Interviewer: The target is a ferritin-like domain-containing protein from Bacillales: MALVGELTAIRFYRRLMDMAPNAEHREQIEHAYKDEHKHYRMFAHLYFRLTGRRPDVQPMTVTFATYEEGLKKAFYDEVEAAELYRDTQLLTRSQTIRDIFYEAMTDEMEHAARFSFIYHQL

The starting antibody Fv, numbered sequentially along each chain, is: VH: QVQLQQSGAELAKPGASVNLSCKASGYTFTEYNIHWVKQRPGQGLEWIGYIYPADGSTSYNQQFKDKATLTADKSSSTAYMQLSRLTYEDSSVYYCARRDGNSIDYDFYFDVWGTGTTVTVSS VL: DVLMTQIPLSLPVSLGDQASISCRSSQNLTKNSVLNEFEWYLQKPGQSPKLLIYKISDRFSGVPDRFSGSGSGTDFTLKISRVEAEDLGVYYCFQSLHRPRTFGSGTKLEIK

Computed backbone of the complex, before any changes:
Amino acid sequence: MALVGELTAIRFYRRLMDMAPNAEHREQIEHAYKDEHKHYRMFAHLYFRLTGRRPDVQPMTVTFATYEEGLKKAFYDEVEAAELYRDTQLLTRSQTIRDIFYEAMTDEMEHAARFSFIYHQL
Amino acid sequence: QVQLQQSGAELAKPGASVNLSCKASGYTFTEYNIHWVKQRPGQGLEWIGYIYPADGSTSYNQQFKDKATLTADKSSSTAYMQLSRLTYEDSSVYYCARRDGNSIDYDFYFDVWGTGTTVTVSS
Amino acid sequence: DVLMTQIPLSLPVSLGDQASISCRSSQNLTKNSVLNEFEWYLQKPGQSPKLLIYKISDRFSGVPDRFSGSGSGTDFTLKISRVEAEDLGVYYCFQSLHRPRTFGSGTKLEIK
Repeated sequence: MALVGELTAIRFYRRLMDMAPNAEHREQIEHAYKDEHKHYRMFAHLYFRLTGRRPDVQPMTVTFATYEEGLKKAFYDEVEAAELYRDTQLLTRSQTIRDIFYEAMTDEMEHAARFSFIYHQL
Repeated sequence: QVQLQQSGAELAKPGASVNLSCKASGYTFTEYNIHWVKQRPGQGLEWIGYIYPADGSTSYNQQFKDKATLTADKSSSTAYMQLSRLTYEDSSVYYCARRDGNSIDYDFYFDVWGTGTTVTVSS
Repeated sequence: DVLMTQIPLSLPVSLGDQASISCRSSQNLTKNSVLNEFEWYLQKPGQSPKLLIYKISDRFSGVPDRFSGSGSGTDFTLKISRVEAEDLGVYYCFQSLHRPRTFGSGTKLEIK
């Protein structure tokens, strides 16, 4: 689920950056986009360590009609992802896995703040 | 094989409209942006805009905002560009192209181009 | 709009020569973004454009290694180490960072 979510976010945020009305909005979204690449790499590496196989996942399609609608969806997706990663962190005793999900959780919280900030500028 | 098949040449009068088609095959039509590019005879390339067929969202070069209208029909895997209020300056070859990328991100390059549709505007 | 100026406009060469094509953008393409949204295309006579290089320096699948791209900021270069007859045509740079997306003015590679 996390791998699908991260890959979906990468494609979603790439589209959202293209629709941004100004450089500030684009830069905030690009920061989140780069972090989603980082998360995908972290989770893909963890997946390989746990299973011995490389992930074979496909992103889900995200649809939205306007930039404002897309940005609002991105905000909610980040809040939900942060909750998921916190819950996952709390279910494991592995320090390595806890560190990975803590980093991802706090990044998603940061992204929600960035998206909320630029949303209110609309 | 991934292909973009463009409609045939169009001859139109000033003030008319034309509808250009770009039929996709060999891939999932809704997953990739389709861009449109203008090339006047003997001149360079101009980016017009794109459509994302999954939801019909578009982005336009401001110069073409009142000239071009992009649509897509998911059931026929076909993208369309309507050019309105034609002038002789609209006489050009128009290409459609798929925007693609690597397995993670799909917006790095135009990997497949249509063969182009020539529009000639004359009285 | 970001203006993409290519130099030279025409580049006559002999087969086997090294060729170098310059593209200069009116705005910085790498300062505030690490995506390297810059590409090179070749349009052979009578054909649609074809991708050569993306992300400034990455060769597209099937493109010979005699093609190389480089650059940063506002200055970008495409090099062909040994020109072959199939390399003839018009080369375009393209930026997709700034809106609208823009192509370069074009450089015609032709045999003497």

Designer: All structures and binding outcomes here are predictions from modelled interfaces, not measurements.

Interviewer: What happens with heavy Ile104→Thr + light Ser33→Asn?

Designer: The isoleucine rests against target Leu7, Ile10 and Tyr40, and the serine hydrogen-bonds to target Glu30. The pair is predicted to weaken binding. No reliable pose emerges, but small, polar threonine probably covers that hydrophobic patch less well.

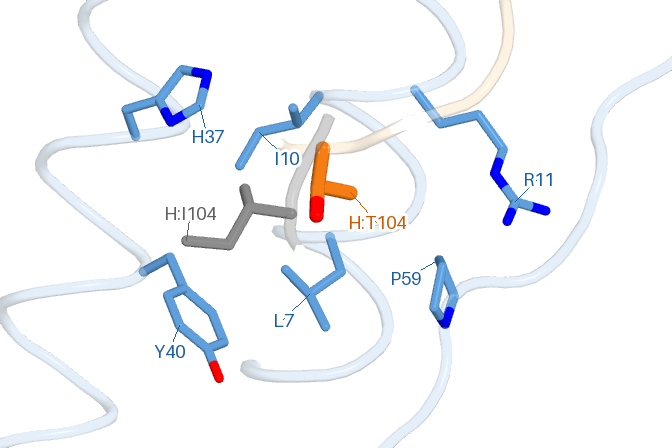
Heavy Ile104→Thr near target Leu7, Ile10 and Tyr40, with the old side chain gray, the new one orange and target residues blue. These views use one predicted model apiece and draw its polar contacts as dashes; the text goes by what most predictions agree on, which may be fewer bonds.

Interviewer: And heavy Tyr52→Pro + heavy Tyr106→Asn?

Designer: Tyr52 lies against target Arg15, while Tyr106 has no steady contact. Predicted affinity decreases sharply. The placement is uncertain, though proline would remove the ring beside the arginine and could distort CDR-H2.

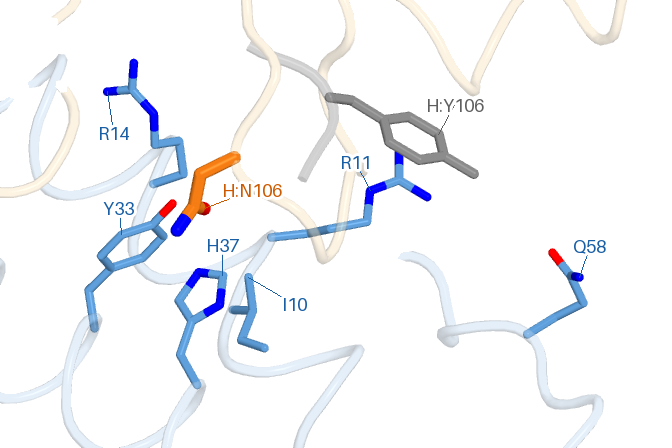
Heavy Tyr106→Asn, overlaid on the earlier pose, near target Arg14, Tyr33 and His37.

Interviewer: What about heavy Tyr52→Glu + light Arg99→Tyr?

Designer: Besides the ring on target Arg15, this replaces an arginine that forms a salt bridge with target Asp18 but sits near the like-charged target Arg26. The modelled interface deteriorates badly, leaving no dependable pose. Glutamate's opposite charge may be a poor replacement for ring packing.

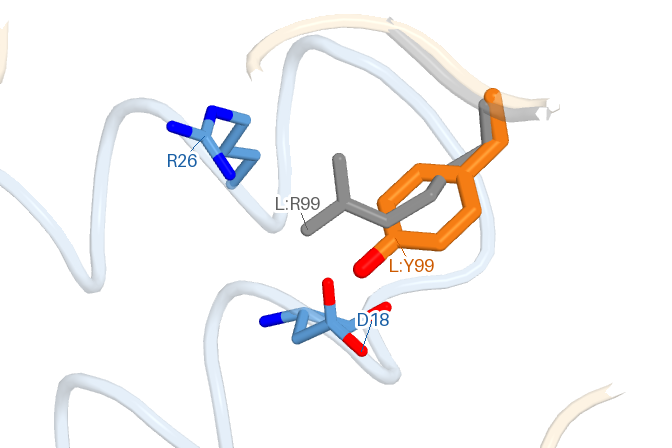
Light Arg99→Tyr, overlaid on the earlier pose, near target Asp18 and Arg26.

Interviewer: How does heavy Ser59→Phe + light Leu35→Ile fare?

Designer: The serine grazes target Asp18, and the leucine packs against target Glu30 and Tyr33. This is predicted to impair binding. The new contacts are unresolved; isoleucine branches closer to the backbone and may fit differently.

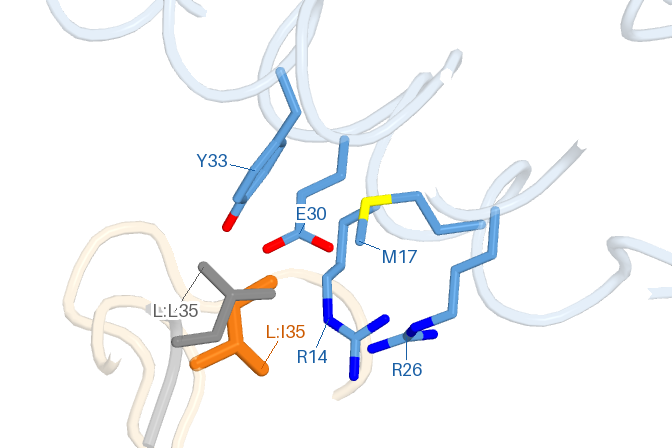
Light Leu35→Ile near target Arg14, Glu30 and Tyr33.

Interviewer: Take heavy Tyr50→Arg + heavy Tyr52→Ile + heavy Ser57→Leu + light Asn32→Ile.

Designer: Tyr50 touches target Asp18, Tyr52 and Ser57 hold target Arg15, and Asn32 brushes target Glu27 and Glu30. The variant is predicted to destabilize the complex severely. With no trustworthy pose, I can only suspect the loss of both a ring and a hydrogen bond at that arginine.

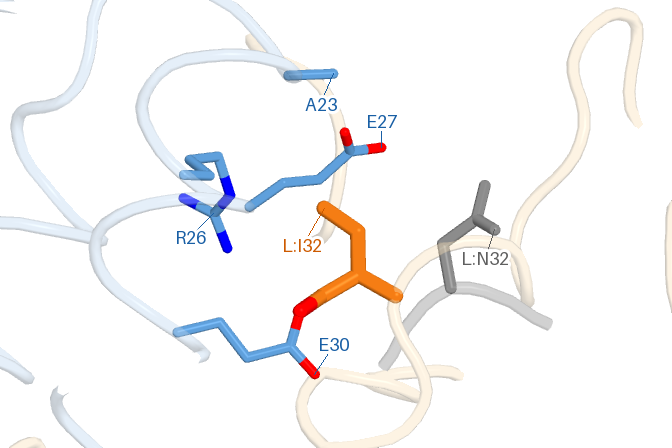
Light Asn32→Ile near target Arg26, Glu27 and Glu30.

Interviewer: What does heavy Glu31→Asp + light Leu35→Phe do?

Designer: The glutamate only skims target Arg11; the leucine is the one against target Glu30 and Tyr33. Predicted affinity decreases. The model settles on no clear pose, but phenylalanine may be too bulky for the leucine's space.

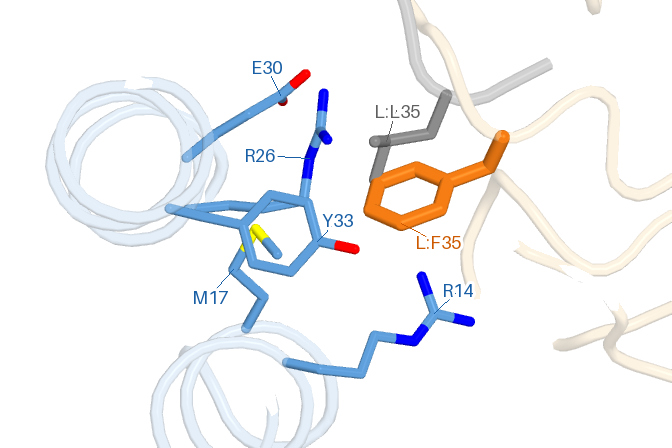
Light Leu35→Phe near target Met17, Glu30 and Tyr33.

Interviewer: And heavy Asp55→Ser + heavy Tyr106→Phe + heavy Asp107→Pro + light Glu37→Asn?

Designer: Asp55 pairs with target Arg15, touches target Thr63 and hydrogen-bonds to the backbone of target Phe64. Glu37 pairs with target Arg14 and Arg26, and the other two lack steady contacts. The modelled interface deteriorates greatly. No pose is convincing, and removing two acids that face arginines is a plausible cause.

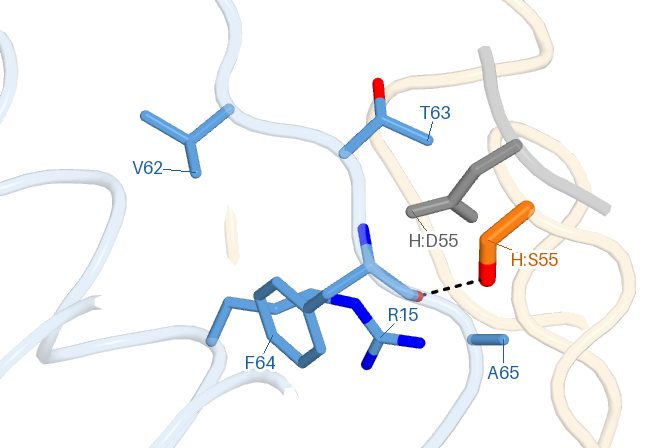
Heavy Asp55→Ser near target Arg15, Thr63 and Phe64.

Interviewer: What of heavy Ser57→Leu + heavy Ser59→Leu + heavy Tyr106→Arg + light Leu35→Lys?

Designer: The serines meet target Arg15 and, faintly, Asp18. Tyr106 has no stable partner, and Leu35 packs against target Glu30 and Tyr33. This is predicted to weaken binding greatly. The geometry is unclear, but leucine cannot supply Ser57's hydrogen bond, and the added positive charges may repel the target's arginines.

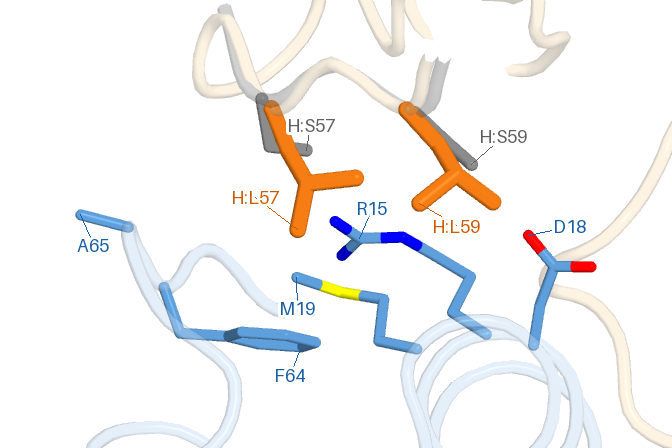
Heavy Ser57→Leu + heavy Ser59→Leu, overlaid on the earlier pose, near target Arg15, Asp18 and Ala65.

Interviewer: How about heavy Tyr52→Thr + light Arg99→His?

Designer: These positions contact target Arg15 and Asp18, respectively. Predicted affinity decreases steeply, with no credible pose. Threonine offers little packing surface and histidine is mostly uncharged, so either could be responsible.

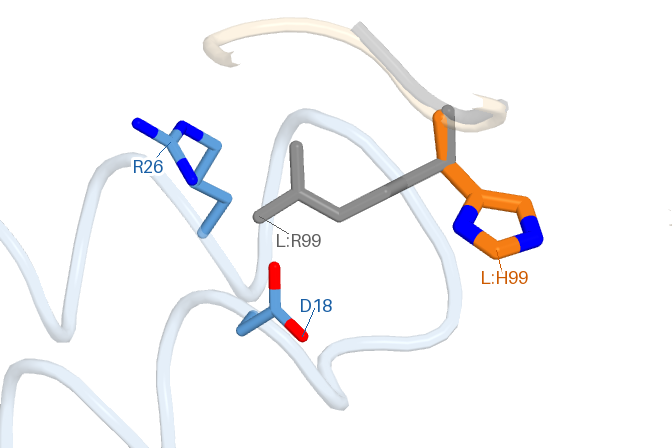
Light Arg99→His, overlaid on the earlier pose, near target Asp18 and Arg26.

Interviewer: Consider heavy Asp105→Arg + heavy Tyr109→Arg + light Glu37→Asn + light Arg99→Leu.

Designer: Asp105 just reaches target His37, and Tyr109 makes no lasting contact. The light residues form salt bridges, Glu37 with target Arg14 and Arg26, and Arg99 with target Asp18. The set is predicted to impair binding heavily. It has no reliable placement, perhaps because it removes those bridges and adds positive charge near an arginine-rich surface.

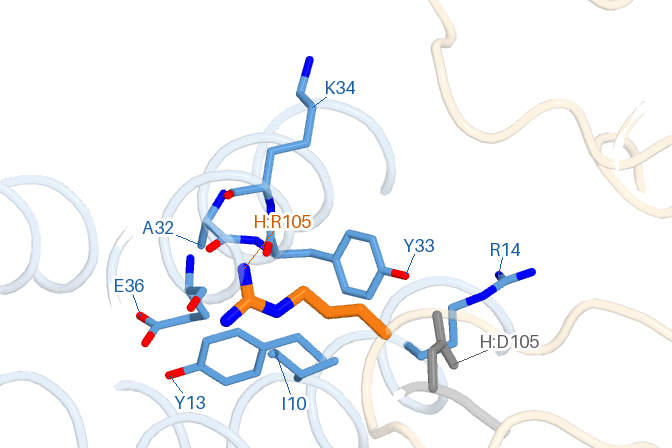
Heavy Asp105→Arg, overlaid on the earlier pose, near target Arg14, Tyr33 and Lys34.

Interviewer: What happens with heavy Tyr52→Phe + heavy Asn102→Leu?

Designer: Tyr52 lies on target Arg15, and Asn102 has no steady partner. The pair is predicted to strengthen binding and becomes the best design so far. Phe52 keeps Arg15 and adds target Thr61, while Leu102 packs against target Arg11 and Arg15. Heavy Asp55 gains packing on target Phe64, though light Leu35 loses target Glu30 and Tyr33. Arginine has a hydrocarbon stem and a flat head, which nonpolar side chains can cover. That may explain the gain, but neither substitution is isolated.

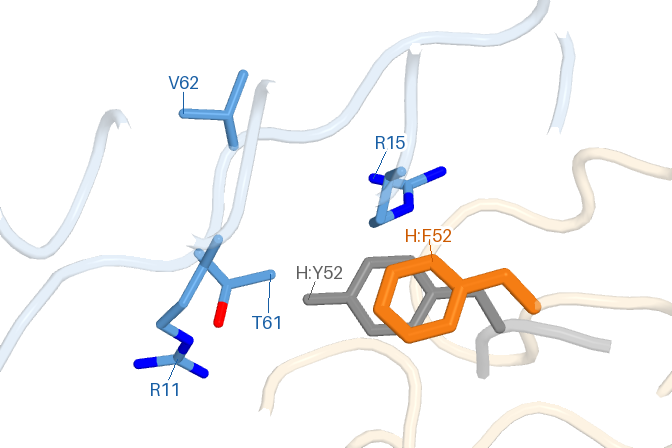
Heavy Tyr52→Phe near target Arg11, Arg15 and Thr61.

Interviewer: From there, what about heavy Gly101→Ala + light Ser96→Ala?

Designer: The glycine lightly touches target Arg11, Arg14 and Arg15, and the serine has no steady contact. The modelled interface improves, so both substitutions carry forward. Ala101 only grazes target Arg15 and Ala96 gains no partner, so the contacts don't explain it.

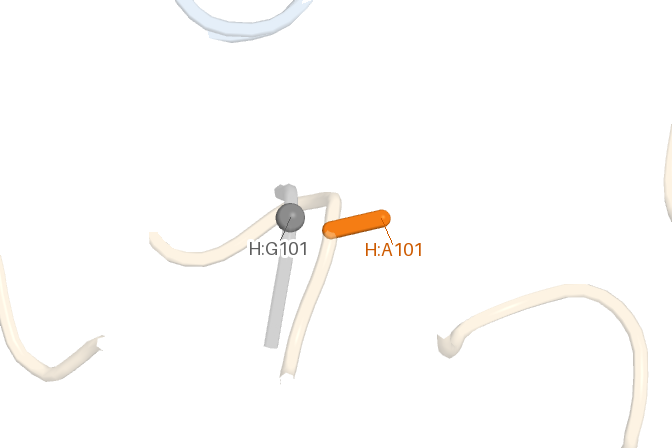
Heavy Gly101→Ala, with no target residue close enough to be drawn.

Interviewer: And heavy Asp55→Thr + heavy Ala101→Thr + heavy Tyr106→Arg + light Asn32→Val?

Designer: Asp55 holds target Arg15, Thr63 and Phe64, and Ala101 brushes Arg15. Tyr106 now rests on target Tyr33 and His37, and Asn32 on target Glu27. This is predicted to destabilize the complex. Thr55 touches only target Ala65, and Val32 keeps Glu27. Thr101 hydrogen-bonds to target Arg15 and Asp18, and Arg106's backbone to target Arg14. Other polar contacts form too, but heavy Ser57 loses target Arg15 and light Glu37 loses target Arg14. The new bonds apparently fail to repay the lost ones.

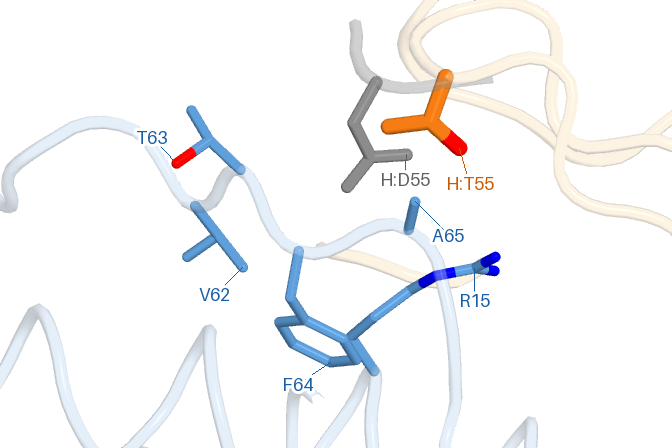
Heavy Asp55→Thr near target Arg15, Thr63, Phe64 and Ala65.

Interviewer: How does heavy Phe52→His + light Asn32→Lys do?

Designer: The phenylalanine packs against target Arg15 and Thr61, the asparagine against target Glu27. Predicted affinity decreases markedly. No firm pose results, but histidine's smaller, polar ring may be a poor stand-in for phenylalanine.

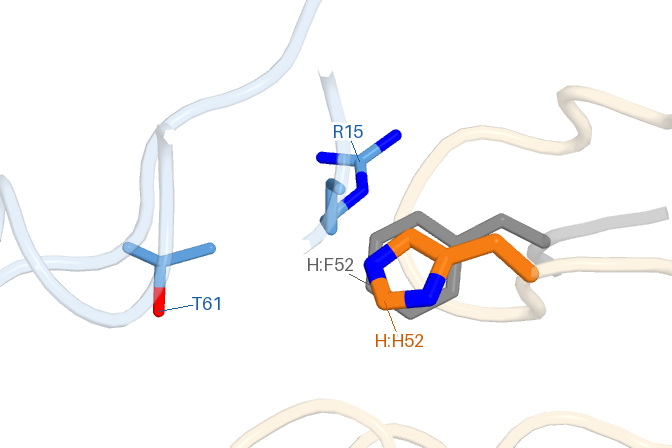
Heavy Phe52→His near target Arg15 and Thr61.

Interviewer: What about heavy Tyr106→Asn + light Asn36→Lys + light Glu37→Asp + light Arg99→Lys?

Designer: Tyr106 lies on target Tyr33 and His37, and Asn36 has no steady contact. Glu37 pairs with target Arg14, close to the like-charged target Asp18, and Arg99 now hydrogen-bonds to the backbone of target Met19. The variant is predicted to improve binding and becomes the best design so far.

Asn106 hydrogen-bonds to target Arg14, and Asp37 keeps both the salt bridge and the acidic neighbor. Lys36 has no partner, Lys99 skims target Met19 and Ala20, and light Leu35 regains target Glu30. Extra bonding to Arg14 with existing charges preserved may help, though the credit is shared. It also suggests that heavy Pro52 was the problem when Asn106 appeared earlier.

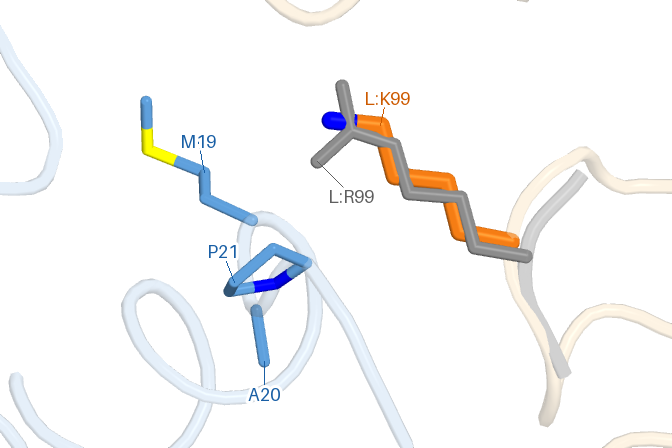
Light Arg99→Lys near target Met19, Ala20 and Pro21.

Interviewer: Take heavy Phe52→Arg + heavy Leu102→Ala + light Leu35→Phe + light Leu97→Val.

Designer: All four pack on the target: Phe52 on Arg15 and Thr61, Leu102 on Arg11, Leu35 on Arg14, Met17 and Glu30, and Leu97 on Arg26. The modelled interface deteriorates drastically, without a dependable pose. Arg52 would confront a like charge, and alanine and valine probably cover less of their arginines.

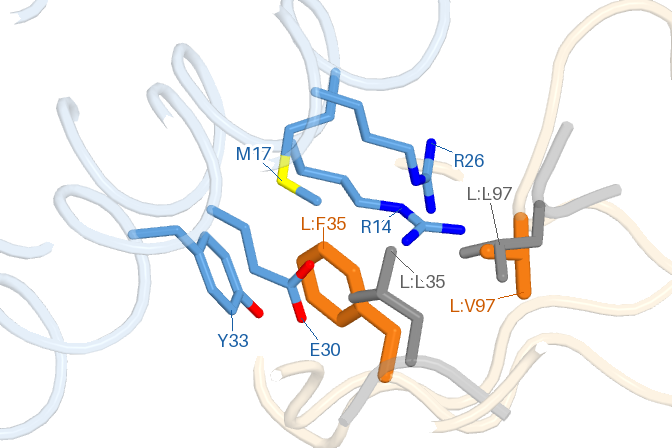
Light Leu35→Phe + light Leu97→Val near target Arg14, Met17, Arg26 and Glu30.

Interviewer: And heavy Leu102→Asp + light Asn32→Asp + light Ser33→Lys + light Val34→His?

Designer: Leu102 packs on target Arg11 and bonds to it through its backbone. Asn32 grazes target Arg26, Glu27 and Glu30. Ser33 and the backbone of Val34 hydrogen-bond to that Glu30, and Val34 touches target Lys34. This is predicted to weaken binding substantially.

Asp102 forms a salt bridge with target Arg11, and Asp32 with target Lys34, though Asp32 also sits near target Glu30. Lys33 and His34 make no steady contacts, and light Leu35 loses target Arg14 and Met17. Two new salt bridges seemingly cannot offset the loosened CDR-L1.

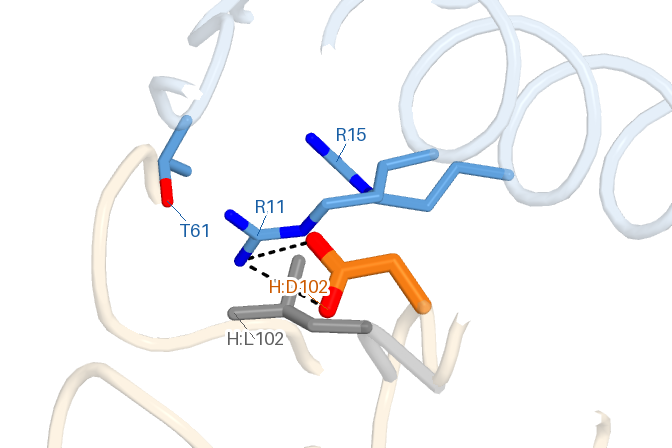
Heavy Leu102→Asp near target Arg11, Arg15 and Thr61.

Interviewer: Which design is best overall?

Designer: The one combining heavy Tyr52→Phe + Gly101→Ala + Asn102→Leu + Tyr106→Asn with light Asn36→Lys + Glu37→Asp + Ser96→Ala + Arg99→Lys. Its predicted binding is far better than the starting design's, and its modelled interface is moderately confident.

Its sequence is: VH: QVQLQQSGAELAKPGASVNLSCKASGYTFTEYNIHWVKQRPGQGLEWIGYIFPADGSTSYNQQFKDKATLTADKSSSTAYMQLSRLTYEDSSVYYCARRDALSIDNDFYFDVWGTGTTVTVSS VL: DVLMTQIPLSLPVSLGDQASISCRSSQNLTKNSVLKDFEWYLQKPGQSPKLLIYKISDRFSGVPDRFSGSGSGTDFTLKISRVEAEDLGVYYCFQALHKPRTFGSGTKLEIK

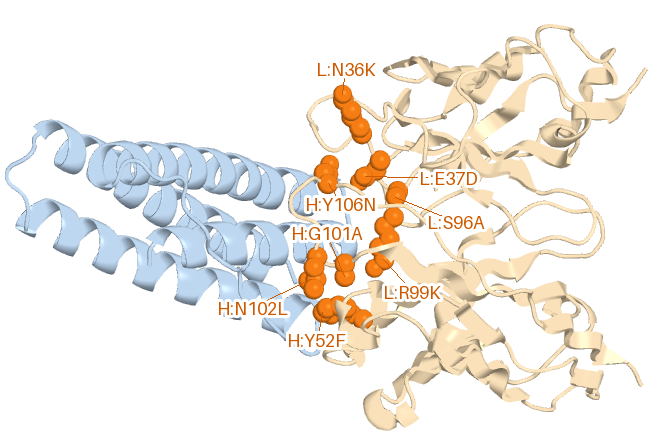
The whole final complex, with the target pale blue, the binder pale orange and side chains that differ from the start as orange spheres.

Interviewer: So what does this target want from a binder?

Designer: The predictions favor giving its helical arginines both nonpolar cover and polar partners. Target Arg15 takes a hydrophobic ring at heavy 52, an acid at heavy 55 and a small hydroxyl side chain at heavy 57. Target Arg14 takes an acid at light 37, heavy Asn106's hydrogen bond, and packing from heavy Phe108 and light Leu35. Leucines at heavy 102 and light 97 cover target Arg11 and Arg26.

Around these, heavy Ile104 covers target Leu7 and Ile10, light Ser33 and Val34 hold target Glu30, and light Arg101 pairs with target Asp18. A positive side chain is favored at light 99.

The predictions disfavor anything tried at heavy 52 other than phenylalanine or tyrosine, along with neutralizing heavy 55 or light 37, replacing light Leu35, and trading fitted contacts for new charges. Since every variant combines substitutions, these preferences remain inferences.